# Mutating a nanobody against GldH

Our target was the gliding motility lipoprotein GldH from Flavobacteriales.

Target sequence: MFNEYNSMPMAWHKDSVVKFNFQIKDSFARYNTYIKVRLNDEYMFNNIYVIAALENAQGLLLIDTLEYPMALNEGELIGRKFINIVENKLLHKENFTLVKDVEYKFSIKHAMRLINKTKGLESLEGILDIGYSVEKVK

Starting nanobody, numbered sequentially along its chain: QWQLVESGGGLVQAGGSLRLSCTASGFTISNRNVGWYRQTAGNEREWVAFINSNGNTYYADSVKGRFTISRDNAKNTVYLQMNSLKPEDTAVYYCAAPIDQYSPELHWGQGTPVTVSS

In silico complex, binder last:
């Protein structure tokens, strides 16, 4: 249905908001939405914290602070492996209804913090791509 | 009947405070996402503050540090405490909440006008 990636030519800066504009064509269907992350071996954390938001022309519809595991107990990255890349498809919303011909904007930024620090991590290494998909439930 | 009703608006001098209320009837507001929005004449509505179902709060940059959103489940009400008000805060303020857990689409209140004079 919708499936796009934005590449990170540099580390993912805390002020860098990744955005996806989309519409759907069938208001009677239900949709699952996914945050997609491609990593390399520079990624050093067991999890990822993100702030995700959805908007329409009237403004903000939802905003969530989300935590997803990215590594197993021994530090092995979770996900589908390719040469030098690990890919994750992370469920955000399940069984979601959307309105046909509405222009939606999905926005995402990282919310990582250093251990024992009050301020956030400025740049997150090891993220190659951030993607978003909106898929019909069959 | 499913309704959201805003109250607490009025005229206030710059530097003053107001507390807006958004009371739900016909449904329970606890554990729902609720947002406050405002609209000036001739402009689109803009988001101001948001409280999600988990109790996390979020604010537009223009109001951070001055406005506080909170929830009182016993009164089925969400509040917007507005401090250090400025003339540019003058608007009609609306609350909104999603229709159900499966849709981002919002049900809106009727609005409460706020005027901040110099």

Every structure and binding outcome here was predicted by computer, and none was measured.

## Step 1: Asn33→Tyr

We began in the binder's CDR1 with Asn33→Tyr. The starting design, our first reference, had no reliable placement on GldH, so Asn33 had no contacts we could name.

Predicted affinity decreased. The variant could not be placed reliably either, which left the loss unexplained, and we kept the reference.

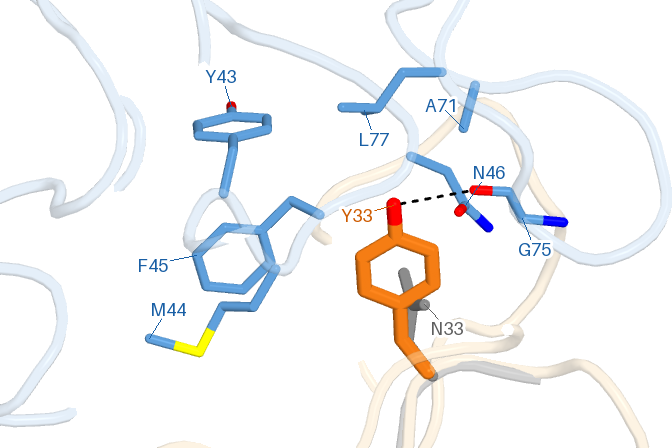
Asn33→Tyr near target Tyr43, Met44 and Phe45, with the old binder overlaid on the new pose (old side chain gray, new one orange, target residues blue). In every panel, a dashed line is a polar contact in that particular model; a bond that most other predictions lack is treated as absent in the text.

## Step 2: Ser53→Arg + Tyr58→Phe + Glu105→Gln

Next, CDR2 gained a positive charge and lost a hydroxyl, while CDR3 lost a negative charge. None of the original residues had an established partner.

The calculation disfavored the combination. With the pose still uncertain, we could blame no single mutation, and all three were dropped.

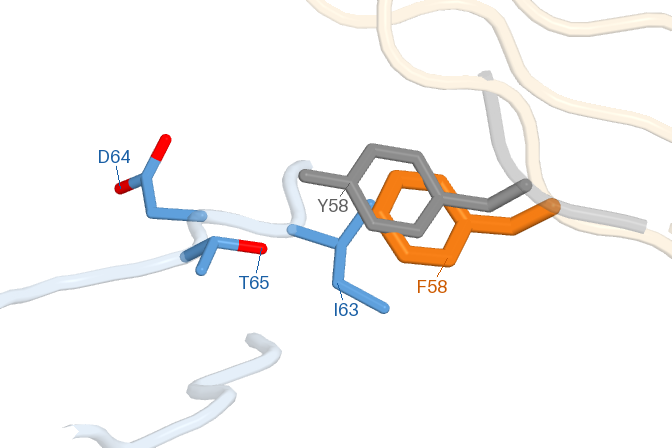
Tyr58→Phe beside target Ile63, Asp64 and Thr65.

## Step 3: Tyr102→Asn

Here a small amide replaced the ring of Tyr102 in CDR3, whose contacts were likewise unknown.

The predicted effect was negative, so tyrosine stayed. Because this mutation came alone, it suggested that the ring was useful, although no trustworthy pose showed how.

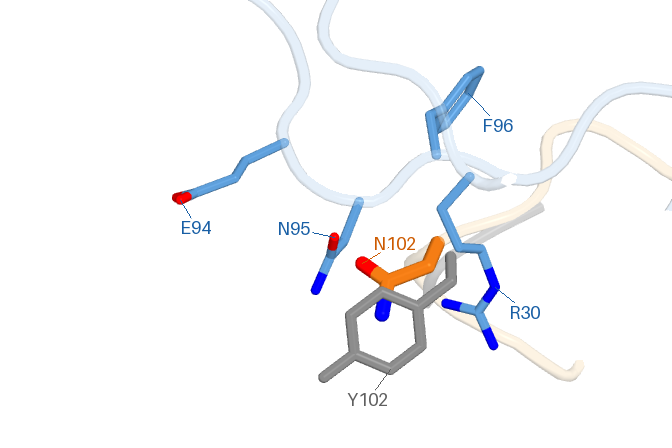
Tyr102→Asn beside target Arg30, Glu94, Asn95 and Phe96.

## Step 4: Ile29→Val + Ser53→Tyr + Tyr58→Phe

This step trimmed Ile29 in CDR1 and, in CDR2, enlarged Ser53 and removed the hydroxyl of Tyr58. We had no contacts for any of them.

The set was expected to hurt binding and was discarded. No convincing arrangement of the two proteins emerged to tell us why.

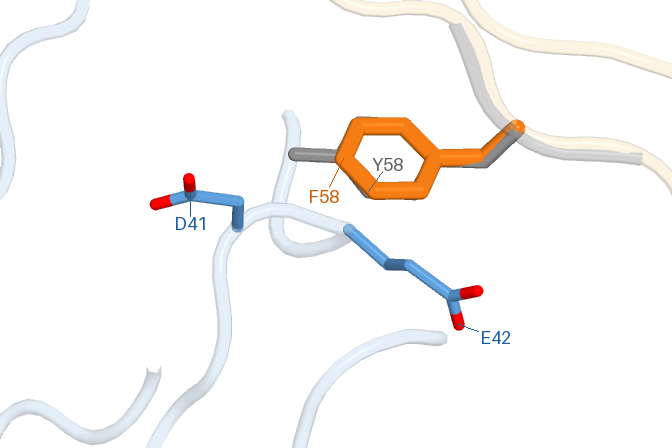
Tyr58→Phe near target Asp41 and Glu42, with the old binder overlaid on the new pose.

## Step 5: Asn33→Asp + Tyr58→Thr + Tyr102→Lys

Now all three binder loops changed, gaining an acid and a base and giving up two aromatic rings. What the old residues touched remained unknown.

Predicted affinity went down, and the reference stood. The placement was again too doubtful to support an explanation.

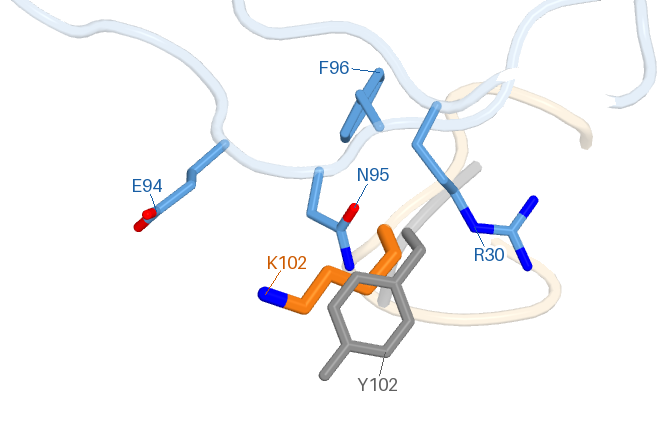
Tyr102→Lys beside target Arg30, Glu94, Asn95 and Phe96.

## Step 6: Phe50→His + Asn52→Phe + Leu106→Tyr

In CDR2, position 50 became more polar and position 52 more hydrophobic, while Leu106 in CDR3 became aromatic. None had a defined partner yet.

These mutations were disfavored by the calculation and left behind. The variant found no dependable site, so the cause stayed open.

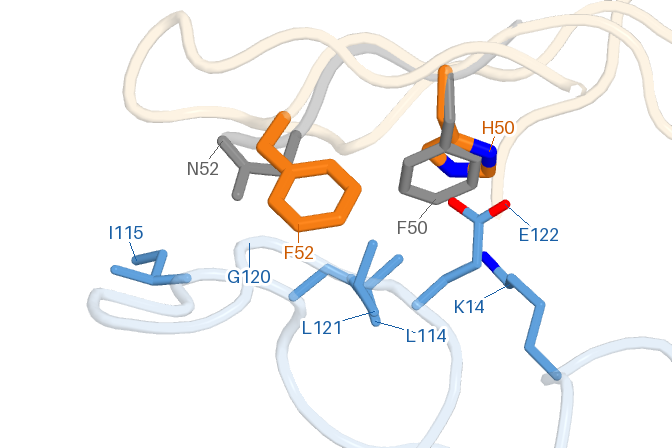
Phe50→His + Asn52→Phe near target Leu114, Ile115 and Leu121, with the old binder overlaid on the new pose.

## Step 7: Asn33→Tyr + Ser103→Tyr + Glu105→Asn

Tyrosine appeared again at binder position 33, now with another tyrosine and a neutral amide in CDR3. The replaced residues had no assignable contacts.

The predicted effect was negative, with no credible pose to interpret. The starting design remained our reference.

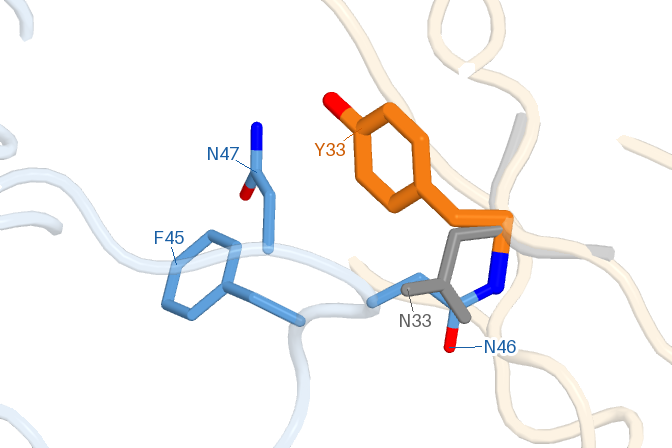
Asn33→Tyr near target Phe45, Asn46 and Asn47, with the old binder overlaid on the new pose.

## Step 8: Ser103→Thr

This mutation added one methyl group to Ser103, a CDR3 residue with no known partner.

Predicted affinity increased, and the variant became the reference. We now had a pose worth reading, yet Thr103 only grazed target Asn56, hardly enough to explain the gain. Threonine's branched side chain may have restricted the shape of the loop.

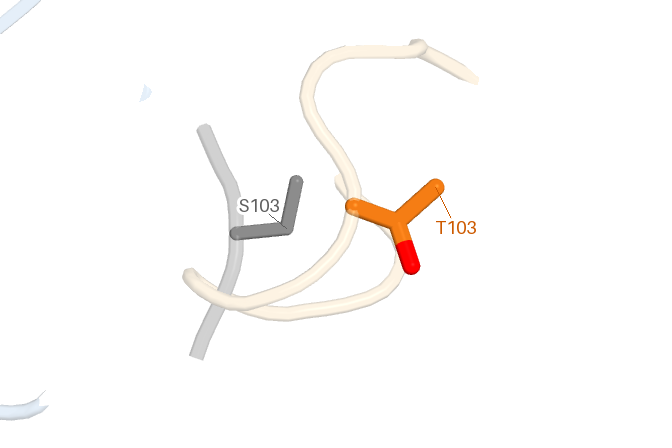
Ser103→Thr, with the old binder overlaid on the new pose and no target residue near enough to draw.

## Step 9: Asn56→Asp + Pro98→Ala + Pro104→Ala

The binder's own Asn56, in CDR2, had no lasting contact. In CDR3, Pro98 rested on target Leu61, while Pro104 lay against target Val102 and made a backbone hydrogen bond to target Asn56.

The calculation favored this set, and all three mutations were carried forward. The binder shifted. Its Asp56 and Ala98 made no consistent contact, but Ala104 settled against target Leu61 and Phe96. Binder Phe50 also reached target Leu61, and binder Tyr102 formed a backbone-to-backbone hydrogen bond with target Thr97.

Meanwhile, binder Tyr58 and Leu106 left target Ile51 and Gln58, respectively, and binder Lys64 moved away from target Lys109. Losing the prolines may have let CDR3 fit a hydrophobic patch while easing that repulsion, but no mutation could be credited alone.

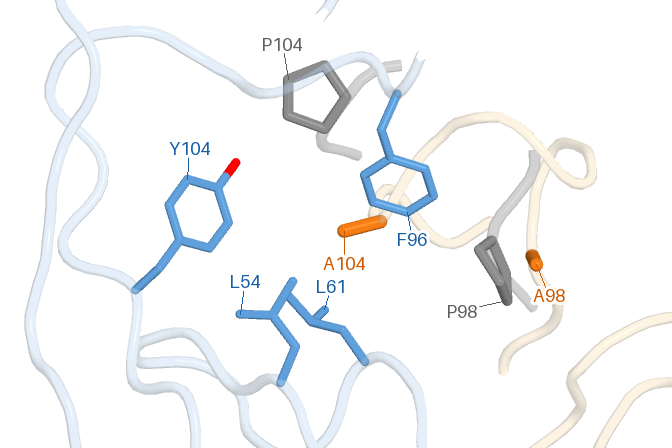
Pro104→Ala + Pro98→Ala near target Leu54, Leu61, Phe96 and Tyr104, with the old binder overlaid on the new pose.

## Step 10: Phe50→Thr + Glu105→Leu + Leu106→Asn

In the reference, binder Phe50 spread across the target strand made of Leu60, Leu61, Leu62 and Ile63. Binder Glu105 leaned on target Val99, and binder Leu106 on target Leu61.

Predicted affinity decreased sharply, and we kept the reference. In a shifted pose, Thr50 retained only target Ile63, Leu105 merely brushed target Leu61, and Asn106 hydrogen-bonded to the backbone of target Leu60. That bond probably could not repay the lost hydrophobic packing, though the three effects were inseparable.

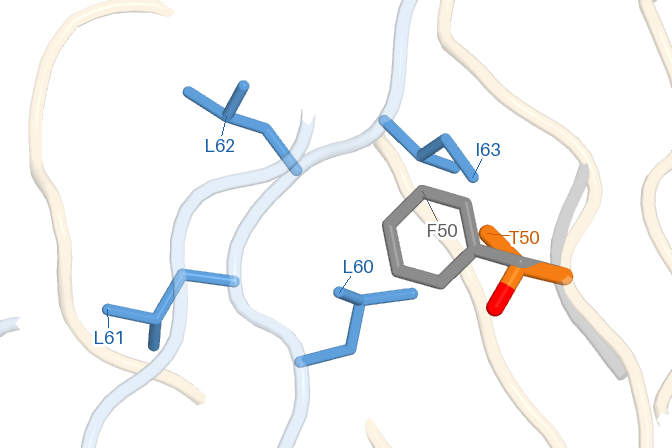
Phe50→Thr beside target Leu60, Leu61, Leu62 and Ile63.

## Step 11: Phe50→Tyr + Tyr58→His + Leu106→Trp

These three binder residues lined the same target strand. Phe50 covered its hydrophobic run, and Leu106 touched target Leu61. Tyr58 lay on target Ile63 and Asp64 and hydrogen-bonded to both the backbone and side chain of target Thr65.

The calculation strongly disfavored the variant, which was dropped. It had no reliable pose. Perhaps the larger residues at 50 and 106 crowded the strand, or histidine covered it less well than tyrosine.

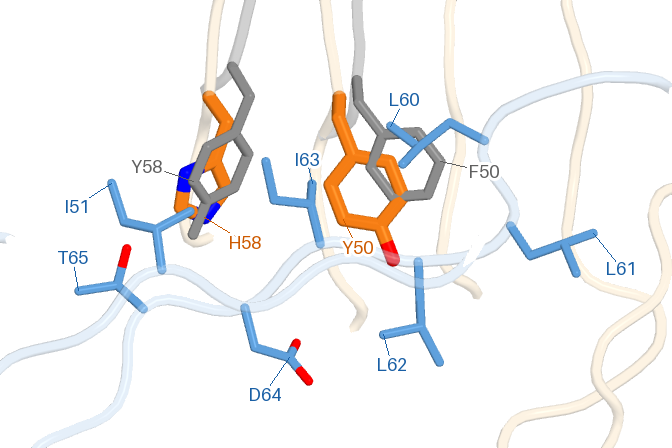
Phe50→Tyr + Tyr58→His beside target Ile51 and Leu60 through Thr65.

## Step 12: Val34→Met + Tyr58→Phe + Ala104→Pro

Val34 in CDR1 had no regular contact with GldH. Binder Tyr58 held its bonds to target Thr65, and binder Ala104 sat on target Leu61 and Phe96.

Predicted affinity was essentially unchanged, so the reference stayed. Met34 made no steady contact. Phe58 kept target Ile63 and Asp64 but lost the hydrogen bonds, while Pro104 added target Leu54 and Leu98 to alanine's contacts. Binder Asn52 switched its hydrogen bond from the backbone of target Ile63 to target Asp64, and binder Tyr102 and Thr103 gained packing against target Asn95 and Thr97, respectively.

Gains and losses may have cancelled. Proline's return at 104 also cautioned us against crediting step 9 to alanine there.

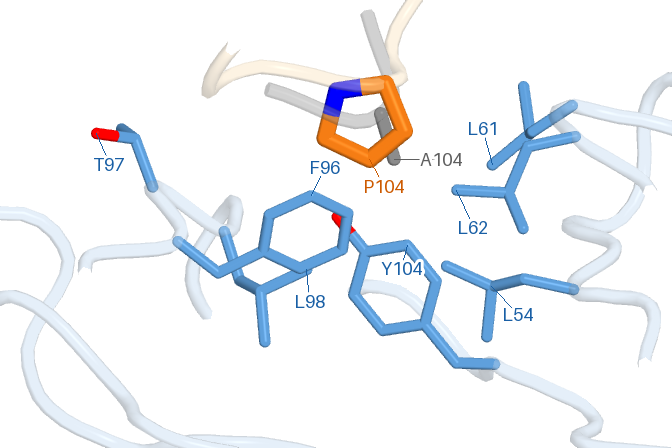
Ala104→Pro among target Leu54, Leu61, Phe96 and Leu98.

## Step 13: Asn33→Arg + Ile99→Pro + Asp100→Ser

Binder Asn33 only skimmed target Leu62, and neither Ile99 nor Asp100 in CDR3 had a persistent partner.

The trio was expected to help and became the reference. Arg33 lay along target Leu62 and hydrogen-bonded to the backbone of target Leu61. Pro99 and Ser100 still had no stable contacts, but binder Glu105 gained hydrogen bonds to target Asn56 and Tyr104.

Arginine plausibly suited this strand because its long stem can cover a leucine while its tip reaches a backbone carbonyl. The other two mutations may have reshaped CDR3, however, so the credit belonged to the set.

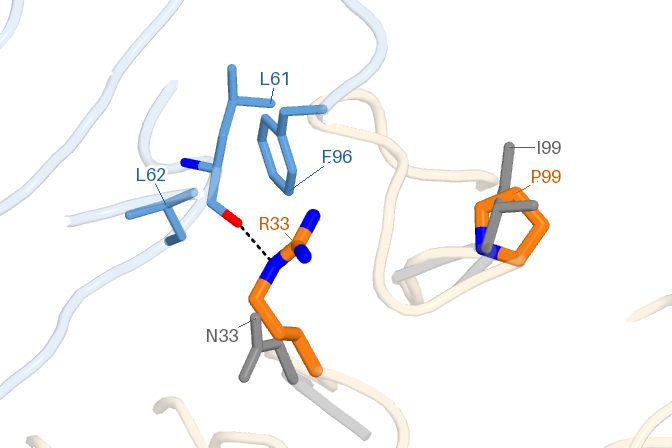
Asn33→Arg + Ile99→Pro near target Leu61, Leu62 and Phe96.

## Step 14: Asn52→Lys + Thr103→His + Ala104→His

Binder Asn52 lightly touched target Ile63 and Asp64, as binder Thr103 did target Phe96 and Thr97. Binder Ala104 rested on that phenylalanine and shared a backbone hydrogen bond with target Thr97.

The predicted effect was strongly negative, and the reference held. The variant could not be placed with confidence. Two bulky histidines may have kept CDR3 from approaching the target backbone, though the lysine could also have contributed.

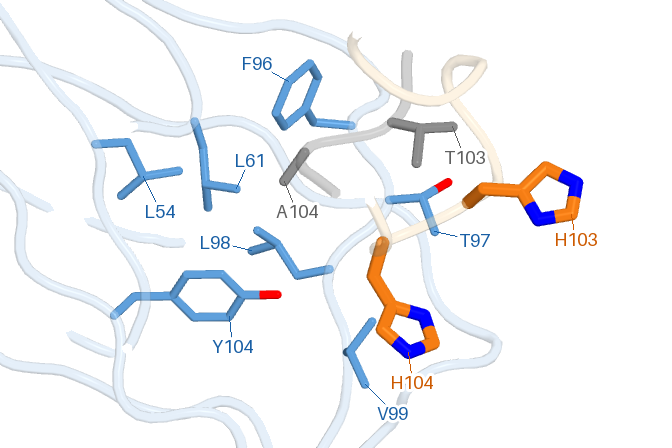
Ala104→His + Thr103→His near target Leu61, Phe96 and Thr97, with the variant overlaid on the earlier pose.

## Step 15: Phe50→Tyr + Tyr102→Arg + Ala104→Phe

Binder Phe50 still covered target Leu60 through Ile63. Binder Tyr102 and Ala104 lay against target Asn95 and Phe96, respectively, and both bonded backbone to backbone with target Thr97.

Predicted affinity fell steeply, no dependable pose remained, and the set was discarded. Phenylalanine may have been too large for position 104, as histidine may have been. But Phe50→Tyr had now appeared in two heavy losses, and the ring at 102 was gone too, so the cause was ambiguous.

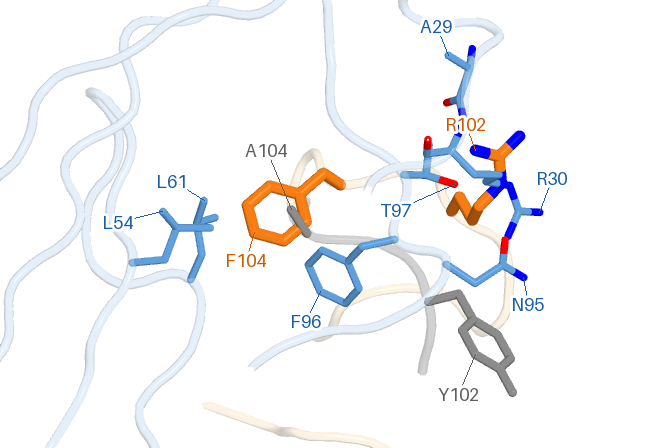
Ala104→Phe + Tyr102→Arg near target Arg30, Asn95, Phe96 and Thr97, with the variant overlaid on the earlier pose.

## Step 16: Tyr102→Ile

Here binder Tyr102 changed alone. It had been lying against target Asn95, with its backbone bonded to that of target Thr97.

The mutation was expected to hurt badly, so tyrosine stayed. The variant had no trustworthy pose. Isoleucine can make the same backbone bond, which pointed to the side chain: a broad, flat ring probably supported the loop in a way that neither isoleucine nor the earlier asparagine could.

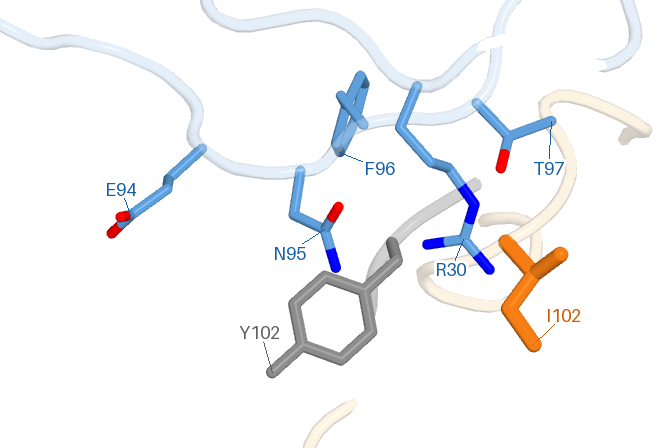
Tyr102→Ile near target Arg30, Asn95 and Thr97, with the variant overlaid on the earlier pose.

## The resulting design and what GldH wanted

The best design came from step 13 and carried Asn33→Arg + Asn56→Asp + Pro98→Ala + Ile99→Pro + Asp100→Ser + Ser103→Thr + Pro104→Ala. The calculation favored it greatly over the start, although confidence in its interface was only moderate.

Final sequence: QWQLVESGGGLVQAGGSLRLSCTASGFTISNRRVGWYRQTAGNEREWVAFINSNGDTYYADSVKGRFTISRDNAKNTVYLQMNSLKPEDTAVYYCAAAPSQYTAELHWGQGTPVTVSS

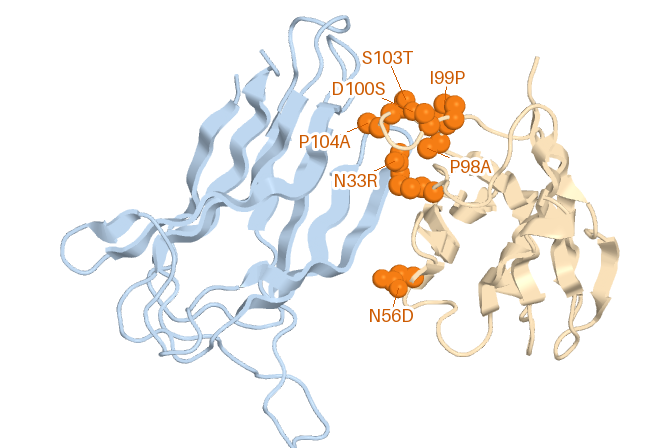
The whole final complex, with the target pale blue, the binder pale orange and side chains that differ from the start as orange spheres.

So what did this target want? First, the predictions favored covering its strand from Leu60 to Thr65. The binder did that with aromatic Phe50 and Tyr58, aliphatic Leu106 and framework Trp47, while Arg33 and framework Tyr37 hydrogen-bonded to the strand's backbone. The hydroxyl at 58 appeared dispensable in one combination.

Second, they favored pairing the CDR3 backbone with target Thr97. On the binder, that went with tyrosine at 102, threonine over serine at 103, and a compact alanine or proline at 104, while glutamate at 105 reached target Asn56 and Tyr104. Of these preferences, only those at 102 and 103 were isolated by single mutations.

The predictions argued most directly against replacing binder Tyr102. On the weaker evidence of combined mutations, they also advised avoiding bulky rings at 103 and 104, more polar substitutes for Phe50, and polar or larger substitutes for Leu106.